Editing a minibinder against a bacterial anti-sigma factor antagonist

This site on a bacterial anti-sigma factor antagonist is mostly helical, with leucine, isoleucine and valine set among serines, amides and lysines. A binder has to cover the nonpolar surface without leaving polar groups stranded from water or a partner. All structures and binding outcomes here are computed predictions, not laboratory measurements.

Target: MNFDVTEERGVILIILNGEMVGGPDATALSEKLHDLITDNKKKIMLDMSEVRWMNSSGLGILIGALNTIRKADGNLKLFGLTDKPRHLLKITQLDKVFDICQTKEEAIDQFV

Starting binder, 93 residues: DVEEKAAKFVEAFIEFDGSDNSVEDLFEIVEALKELLENTDISEDEKKELLKELEEILDEIEGEELNSEELLDMAFDLFDIYIKVMEAAEENQ

This is the structural model for those sequences.
């Protein structure tokens, strides 16, 4: 899994690509989130539309991101969930924990 | 019910990031998982297997002083069990 980072209308967009299965990808994302928080960038949205598969370690990446951002009094939103990640979030009850939007525009509108 | 017990597990687990956590925080996750398993409609054989996995993790906790990395690894081992419980519960519904 890799990711691209952009900013749109004062909100950081992180675009996730590939399978969320843990490993070095968790470290890279965690480091990026800490850098963003140090720069006082605390409005963050994850585009998950290119993530077709996720396991428990991948879900741990999302939880770690949430905790990191919450500790900094930021806000994390997810959008573009595909079938497998959506199912995993639902059966684990984490769909009630994450702030899930349908589209990028919906997520941005809730920040601004 | 299963939904209420799952929510309690999630609340305990999402607070766990390893940096400011203790063995007591890990035991809170364990207790929530035990309550969930007792309230889940799965076969007795599957329940026994999941309890065995849980007890193996508990033996590691009680026998050692754990650093932050070890505590986090064990929390994710417990989360893997949680996922197995929730998948089994879905199959029985």
């Amino acid at each position: 899994m890799n990711f691209d980072v952009t900013e749109e209308r004062g909100v950081i967009l992180i675009i996730l690509n590939g399978e969320m299965v843990g490993g070095p990808d968790a470290t890279a994302l965690s480091e990026k989130l800490h850098d963003l928080i140090t720069d006082n960038k605390k409005k963050i949205m994850l585009d998950m539309s290119e993530v077709r598969w996720m396991n428990s370690s991948g879900l741990g990446i999302l939880i770690g991101a949430l905790n990191t951002i919450r500790k900094a009094d930021g806000n994390l939103k997810l959008f573009g969930l595909t079938d497998k990640p959506r199912h995993l979030l639902k059966i684990t009850q984490l769909d009630k924990v994450f702030d899930i939007c349908q589209t990028k525009e919906e997520a941005i509108d809730q920040f601004v | 019910d299963v939904e209420e017990k799952a929510a309690k597990f999630v609340e305990a687990f999402i607070e766990f990031d390893g940096s400011d956590n203790s063995v007591e925080d890990l035991f809170e996750i364990v207790e929530a998982l035990k309550e969930l398993l007792e309230n889940t409609d799965i076969s007795e054989d599957e329940k026994k297997e999941l309890l065995k996995e849980l007890e193996e993790i508990l033996d590691e906790i009680e026998g050692e002083e754990l650093n932050s990395e070890e505590l986090l690894d064990m929390a994710f081992d417990l989360f893997d069990i949680y996922i197995k419980v929730m998948e089994a519960a879905e199959e029985n519904q």

The binder meets the site with helices 1 and 4. Helix 1 lies against target Ile63, Leu94 and Val97, while helix 4 covers target Ser56, Leu59, Gly60, Ile91 and Thr92. Each candidate is made by editing the incumbent, the best binder so far, and is judged against it.

1. Ala7Leu and Val10Ser are tried; binding to the target rises, per the model. On helix 1, Leu7 reaches target Gln93 and Lys96, where alanine has no lasting contact. Ser10 keeps valine's contact with target Leu94 and adds a hydrogen bond to the target Thr92 backbone. Either edit may account for the gain, and both carry forward.

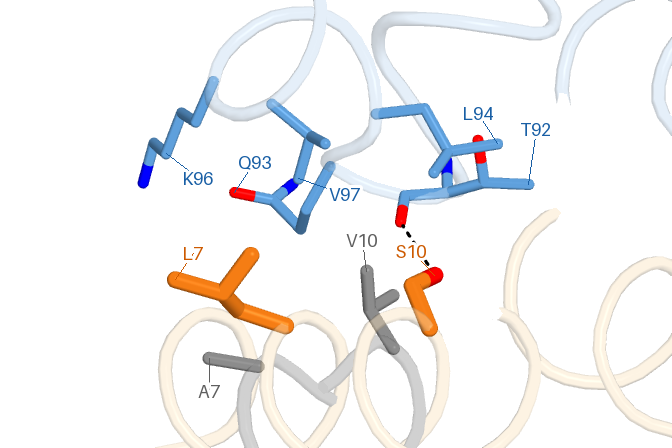
Val10Ser and Ala7Leu beside target Thr92, Gln93, Leu94 and Lys96, with old side chains gray, new ones orange and target residues blue. Throughout, dashed lines are the polar contacts of just the one model drawn; the text follows the consensus of the predictions, so the two can differ.

2. The Phe79Met variant shows no predicted gain or loss. On helix 4, phenylalanine rests against target Ser56 and Leu59, while methionine keeps only Ser56. Binder Phe76 picks up target Ser56 and Ser57, which may compensate. The incumbent stays.

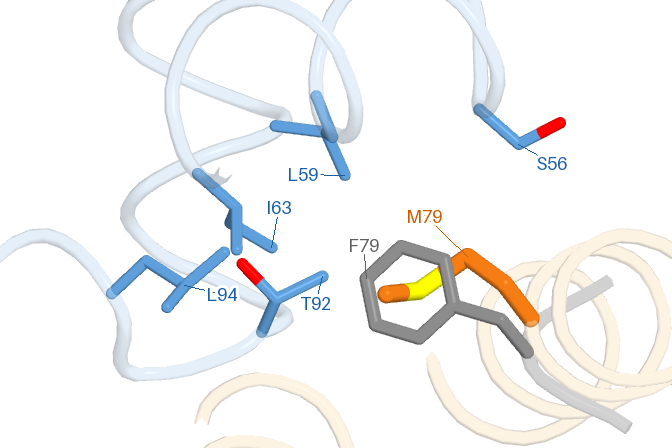
Phe79Met near target Ser56, Leu59 and Ile63.

3. According to the model, Phe13His with Glu87Val sharply decreases binding. In the incumbent, Phe13 covers target Ile63, and Glu87 grazes target Lys84 and Ile91. The candidate cannot be placed reliably and is dropped. A more polar ring may suit isoleucine poorly, but the edits are not separated.

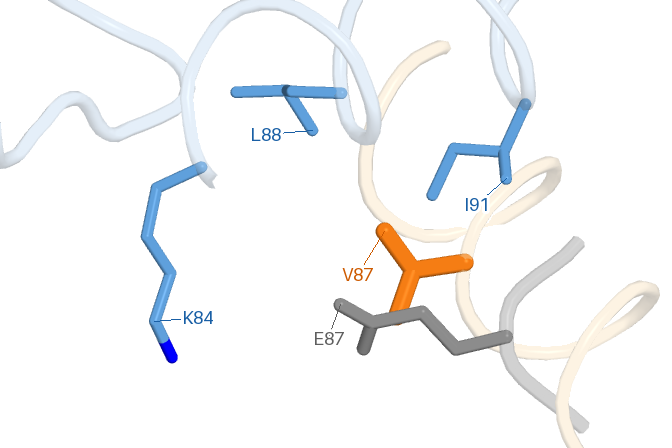
Glu87Val near target Lys84, Leu88 and Ile91.

4. With Ala6Gly, Ser10Thr and Glu90Asp, predicted binding holds steady. Threonine's hydroxyl, like serine's, suits the target Thr92 backbone, and that hydrogen bond survives. Binder position 6 remains marginal, while the shorter Asp90 loses the hydrogen bond to target His87. None of the edits is kept.

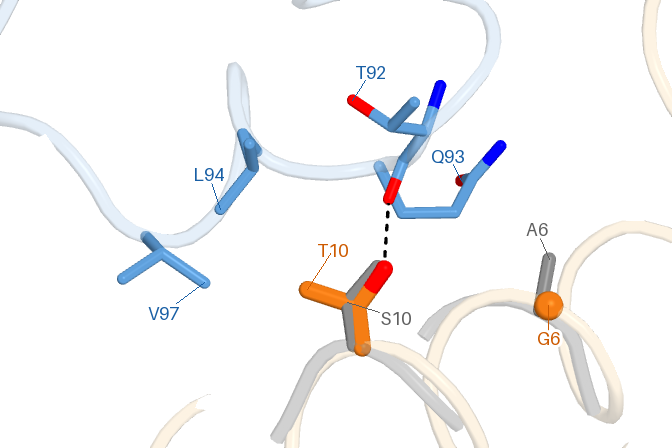
Ser10Thr and Ala6Gly beside target Thr92, Gln93 and Leu94.

5. The predicted effect of Ile14Met and Phe79Gly on binding, judged against the incumbent, is a large reduction. Met14 retains isoleucine's contacts with target Ile63, Leu94 and Val97. Gly79 loses target Leu59 and only brushes Ser56. The missing ring is the likelier cause, since glycine can leave a cavity and loosen a helix, though neither edit is tested alone.

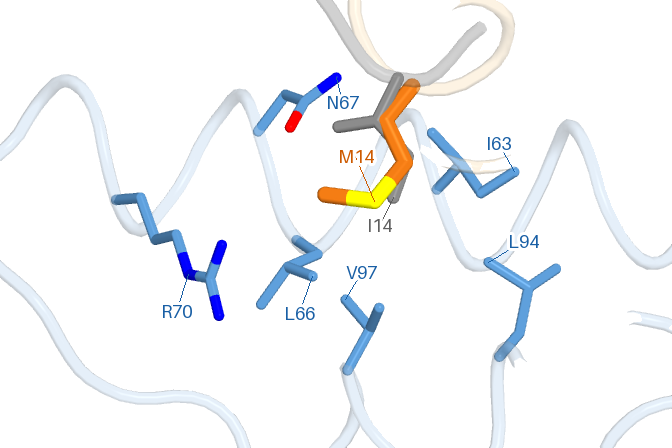
Ile14Met among target Ile63, Asn67, Leu94 and Val97.

6. Leu7Phe, Phe13Tyr and Asp17Asn are tried; binding holds steady, per the model. Along helix 1, Phe7 extends to target Val97, Tyr13 stays on target Ile63, and Asn17 preserves the hydrogen bond to target Asn67. The charge at binder position 17 therefore appears dispensable. The incumbent stands.

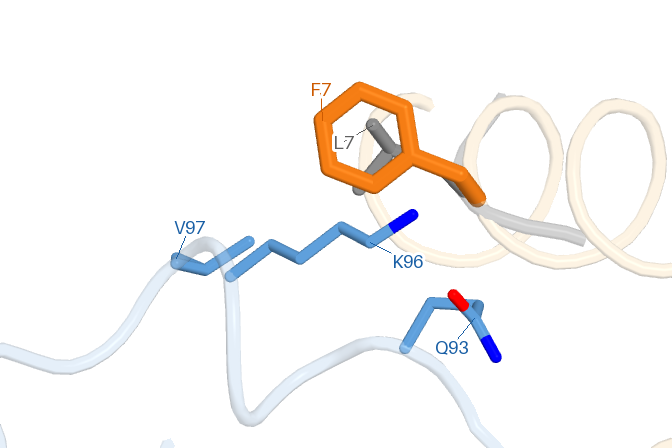
Leu7Phe beside target Gln93, Lys96 and Val97.

7. The Phe79Arg variant is dropped; it is predicted to bind far worse. Phenylalanine sits against target Ser56 and Leu59, whereas the arginine candidate has no dependable placement. Since methionine is tolerated here, the likely problem is burying a charge beside nonpolar target surface.

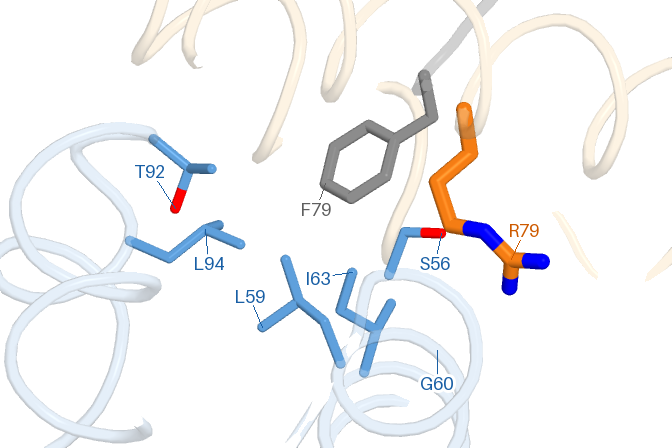
Phe79Arg near target Ser56, Leu59, Ile63 and Leu94.

8. According to the model, Phe76His with Glu87Asp greatly decreases binding. On helix 4, Phe76 lies over target Gly60, but His76 holds no stable contact. Binder position 87 stays peripheral. Glycine leaves a flat patch that plausibly favors a broad, less polar ring, although the paired edit prevents firm attribution.

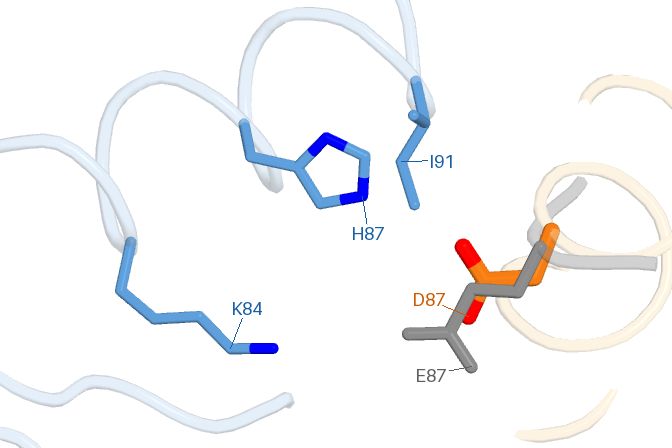
Glu87Asp near target Lys84, His87 and Ile91.

9. With Ser10Lys, predicted binding weakens severely. Serine fits against target Leu94 and bonds to the target Thr92 backbone; with lysine, the model finds no trustworthy arrangement. Valine, serine and threonine are all accommodated, so this spot probably lacks room for a long, charged chain.

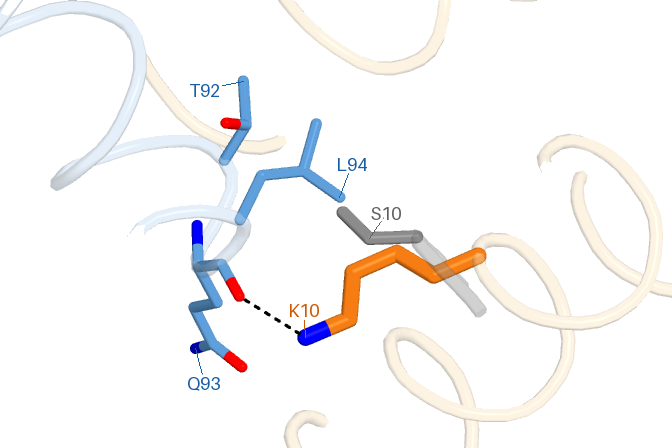
Ser10Lys beside target Thr92, Gln93 and Leu94.

10. The effect of Leu7Asp, Ile14His and Tyr82Ile on computed binding is a steep reduction. The edits replace side chains that lie on target Gln93 and Lys96, on the target's Ile63, Leu94 and Val97 cluster, and on target Thr92, respectively. The new contacts are uncertain. Lost nonpolar coverage is a reasonable guess, but no single edit can be blamed.

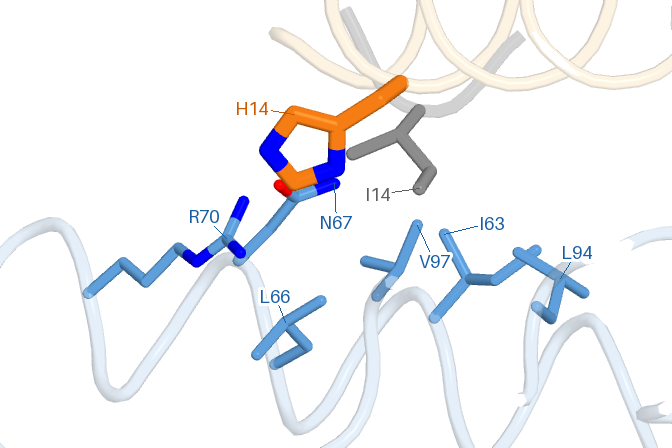
Ile14His, laid onto the earlier design's pose, near target Ile63, Leu94 and Val97.

11. Glu3Arg, Asp17Ala and Phe79Ile are tried; binding drops heavily, per the model. In the incumbent, Glu3 meets target Gln93, Asp17 bonds to target Asn67, and Phe79 covers target Leu59. No credible complex emerges for the candidate. Arginine may repel target Lys96, or branched isoleucine may fit badly where methionine passes.

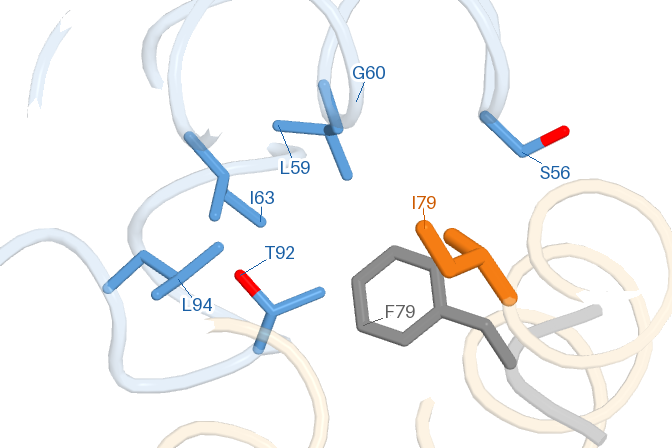
Phe79Ile near target Ser56, Leu59 and Gly60.

12. The Leu7Glu and Glu87Arg variant is dropped; it is expected to bind far worse. Its position on the target is unresolved. Glutamate replaces the leucine that covers target Gln93 and Lys96, and arginine could bring a like charge toward target Lys84. Either may hurt.

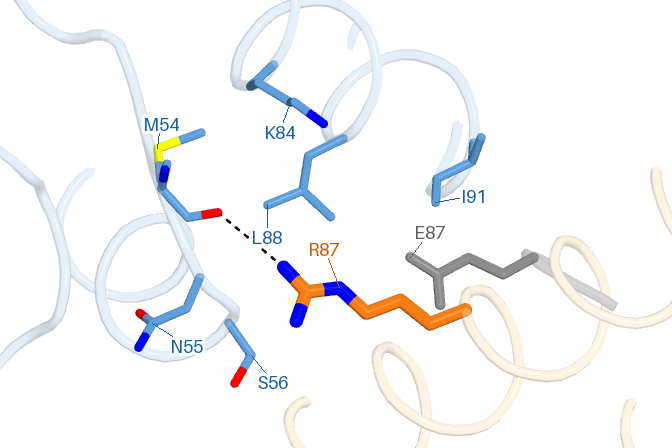
Glu87Arg near target Lys84, Leu88 and Ile91.

13. According to the model, Asp17Leu increases binding. This helix 1 residue gives up its hydrogen bond to target Asn67 but stays against target Ile63. Leucine probably suits that nonpolar neighbor better than a carboxylate, which is costly to strip of water. Binder Phe76 also gains target Ser56, and binder Phe79 gains target Thr92. The candidate becomes the incumbent.

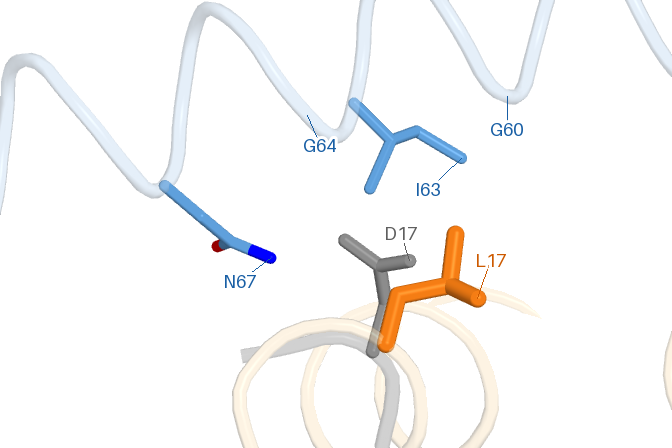
Asp17Leu beside target Ile63, Gly64 and Asn67.

14. With Phe27Leu and Phe76Tyr, modelled binding holds steady. Binder position 27, on helix 2, makes no persistent target contact in either form. Tyr76 covers target Ser56, Ser57 and Gly60 as phenylalanine does, suggesting that the shared ring is what matters. Neither edit carries forward from this candidate.

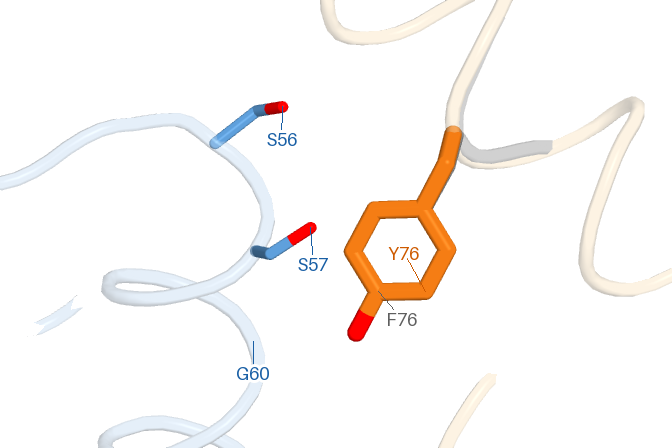
Phe76Tyr beside target Ser56, Ser57 and Gly60.

15. The predicted effect of Leu17His, Phe76Gln and Asp80Leu on binding is a large reduction. Together they remove the leucine on target Ile63, the ring over target Gly60 and the carboxylate bonded to target Ser56. Any of these losses could matter, and the candidate's placement is too uncertain to tell which.

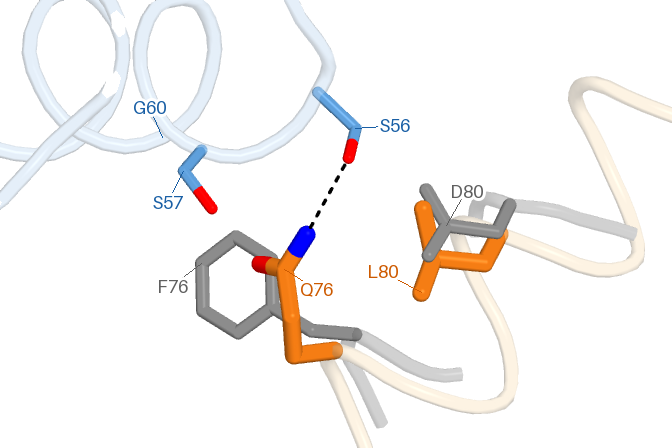
Phe76Gln and Asp80Leu near target Ser56, Ser57 and Gly60.

16. Glu3Pro is tried; binding is unchanged, per the model. Glutamate leans on target Gln93, whereas proline only skims target Gln93 and Lys96. Proline is often tolerated in a helix's first turn, and this edge contact seems to contribute little. The incumbent stays.

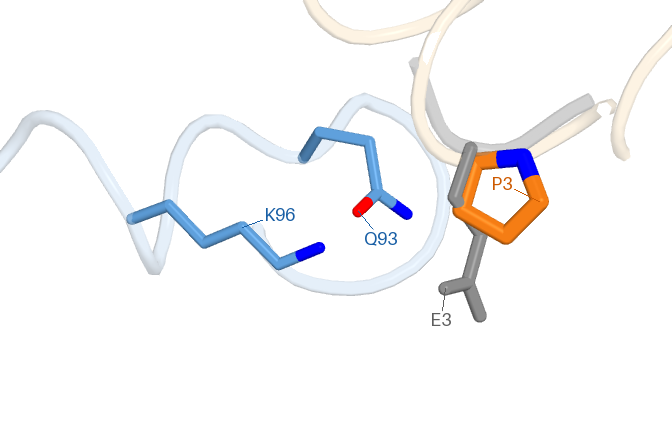
Glu3Pro near target Gln93 and Lys96.

17. The Phe76Tyr, Phe79Met and Tyr82Phe variant is a keeper; it is predicted to bind better. Tyr76 retains the old ring's contacts, and Met79 holds target Ser56 and Leu59 but releases Thr92. Phe82 stays on target Thr92 without tyrosine's hydrogen bond, and binder Glu87 gains a salt bridge to target Lys84. The first two edits appear in earlier neutral candidates, so the gain may come from Tyr82Phe or from the combination. All three carry forward.

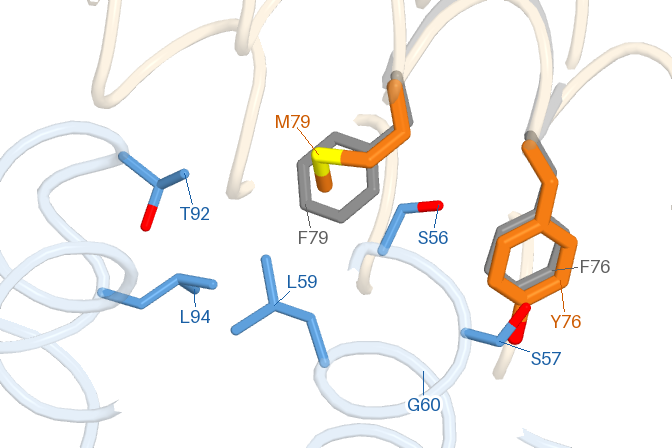
Phe76Tyr and Phe79Met beside target Ser56, Ser57, Leu59 and Gly60.

18. According to the model, Glu11Leu leaves binding unaffected. Glutamate at this helix 1 position has no consistent target partner, and leucine just grazes target Val97, probably burying too little surface to matter. The edit is not kept.

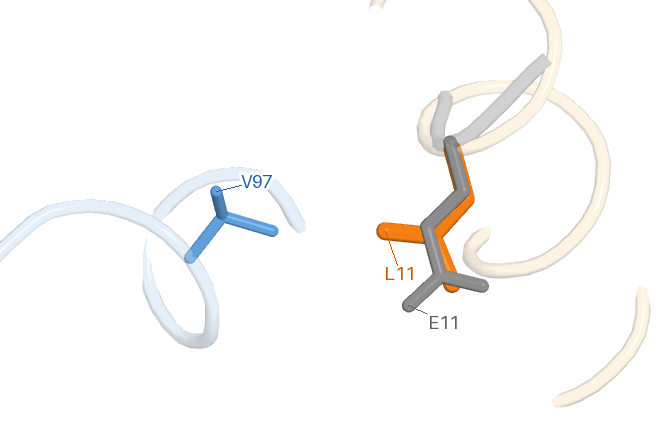
Glu11Leu near target Val97.

The best design is candidate 17, carrying Ala7Leu, Val10Ser, Asp17Leu, Phe76Tyr, Phe79Met and Tyr82Phe. It is predicted to bind far better than the start, and its interface is modelled with confidence.

Final binder: DVEEKALKFSEAFIEFLGSDNSVEDLFEIVEALKELLENTDISEDEKKELLKELEEILDEIEGEELNSEELLDMAYDLMDIFIKVMEAAEENQ

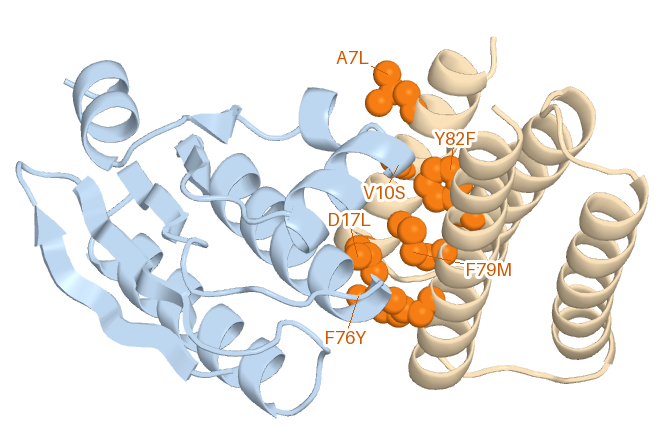
The whole final complex, with the target pale blue, the binder pale orange and side chains that differ from the start as orange spheres.

The predictions favor nonpolar coverage of target Ile63 by binder Phe13, Ile14 and Leu17, with Ile14 also reaching target Leu94 and Val97. Leucine at 17 is the only gain traced to a single edit. Nearby, they favor a sizeable nonpolar residue at binder position 7, together with a small hydroxyl residue at 10 that bonds to the target Thr92 backbone.

On binder helix 4, they favor phenylalanine or tyrosine at 76 over target Gly60, methionine or phenylalanine at 79 near target Leu59, and an aromatic ring at 82 against target Thr92. Binder Ile83 and Met86 add nonpolar contacts but are never varied. Binder Asp80, Glu87 and Glu90 supply polar partners for target Ser56, Lys84 and His87, though their individual value is not established.

The clearest things to avoid are lysine at binder position 10 and arginine at 79. Candidates that put glycine or isoleucine at 79, acids at 7, or histidine at 13, 14, 17 or 76 also fare far worse in prediction, but always alongside other edits, so those warnings are less certain.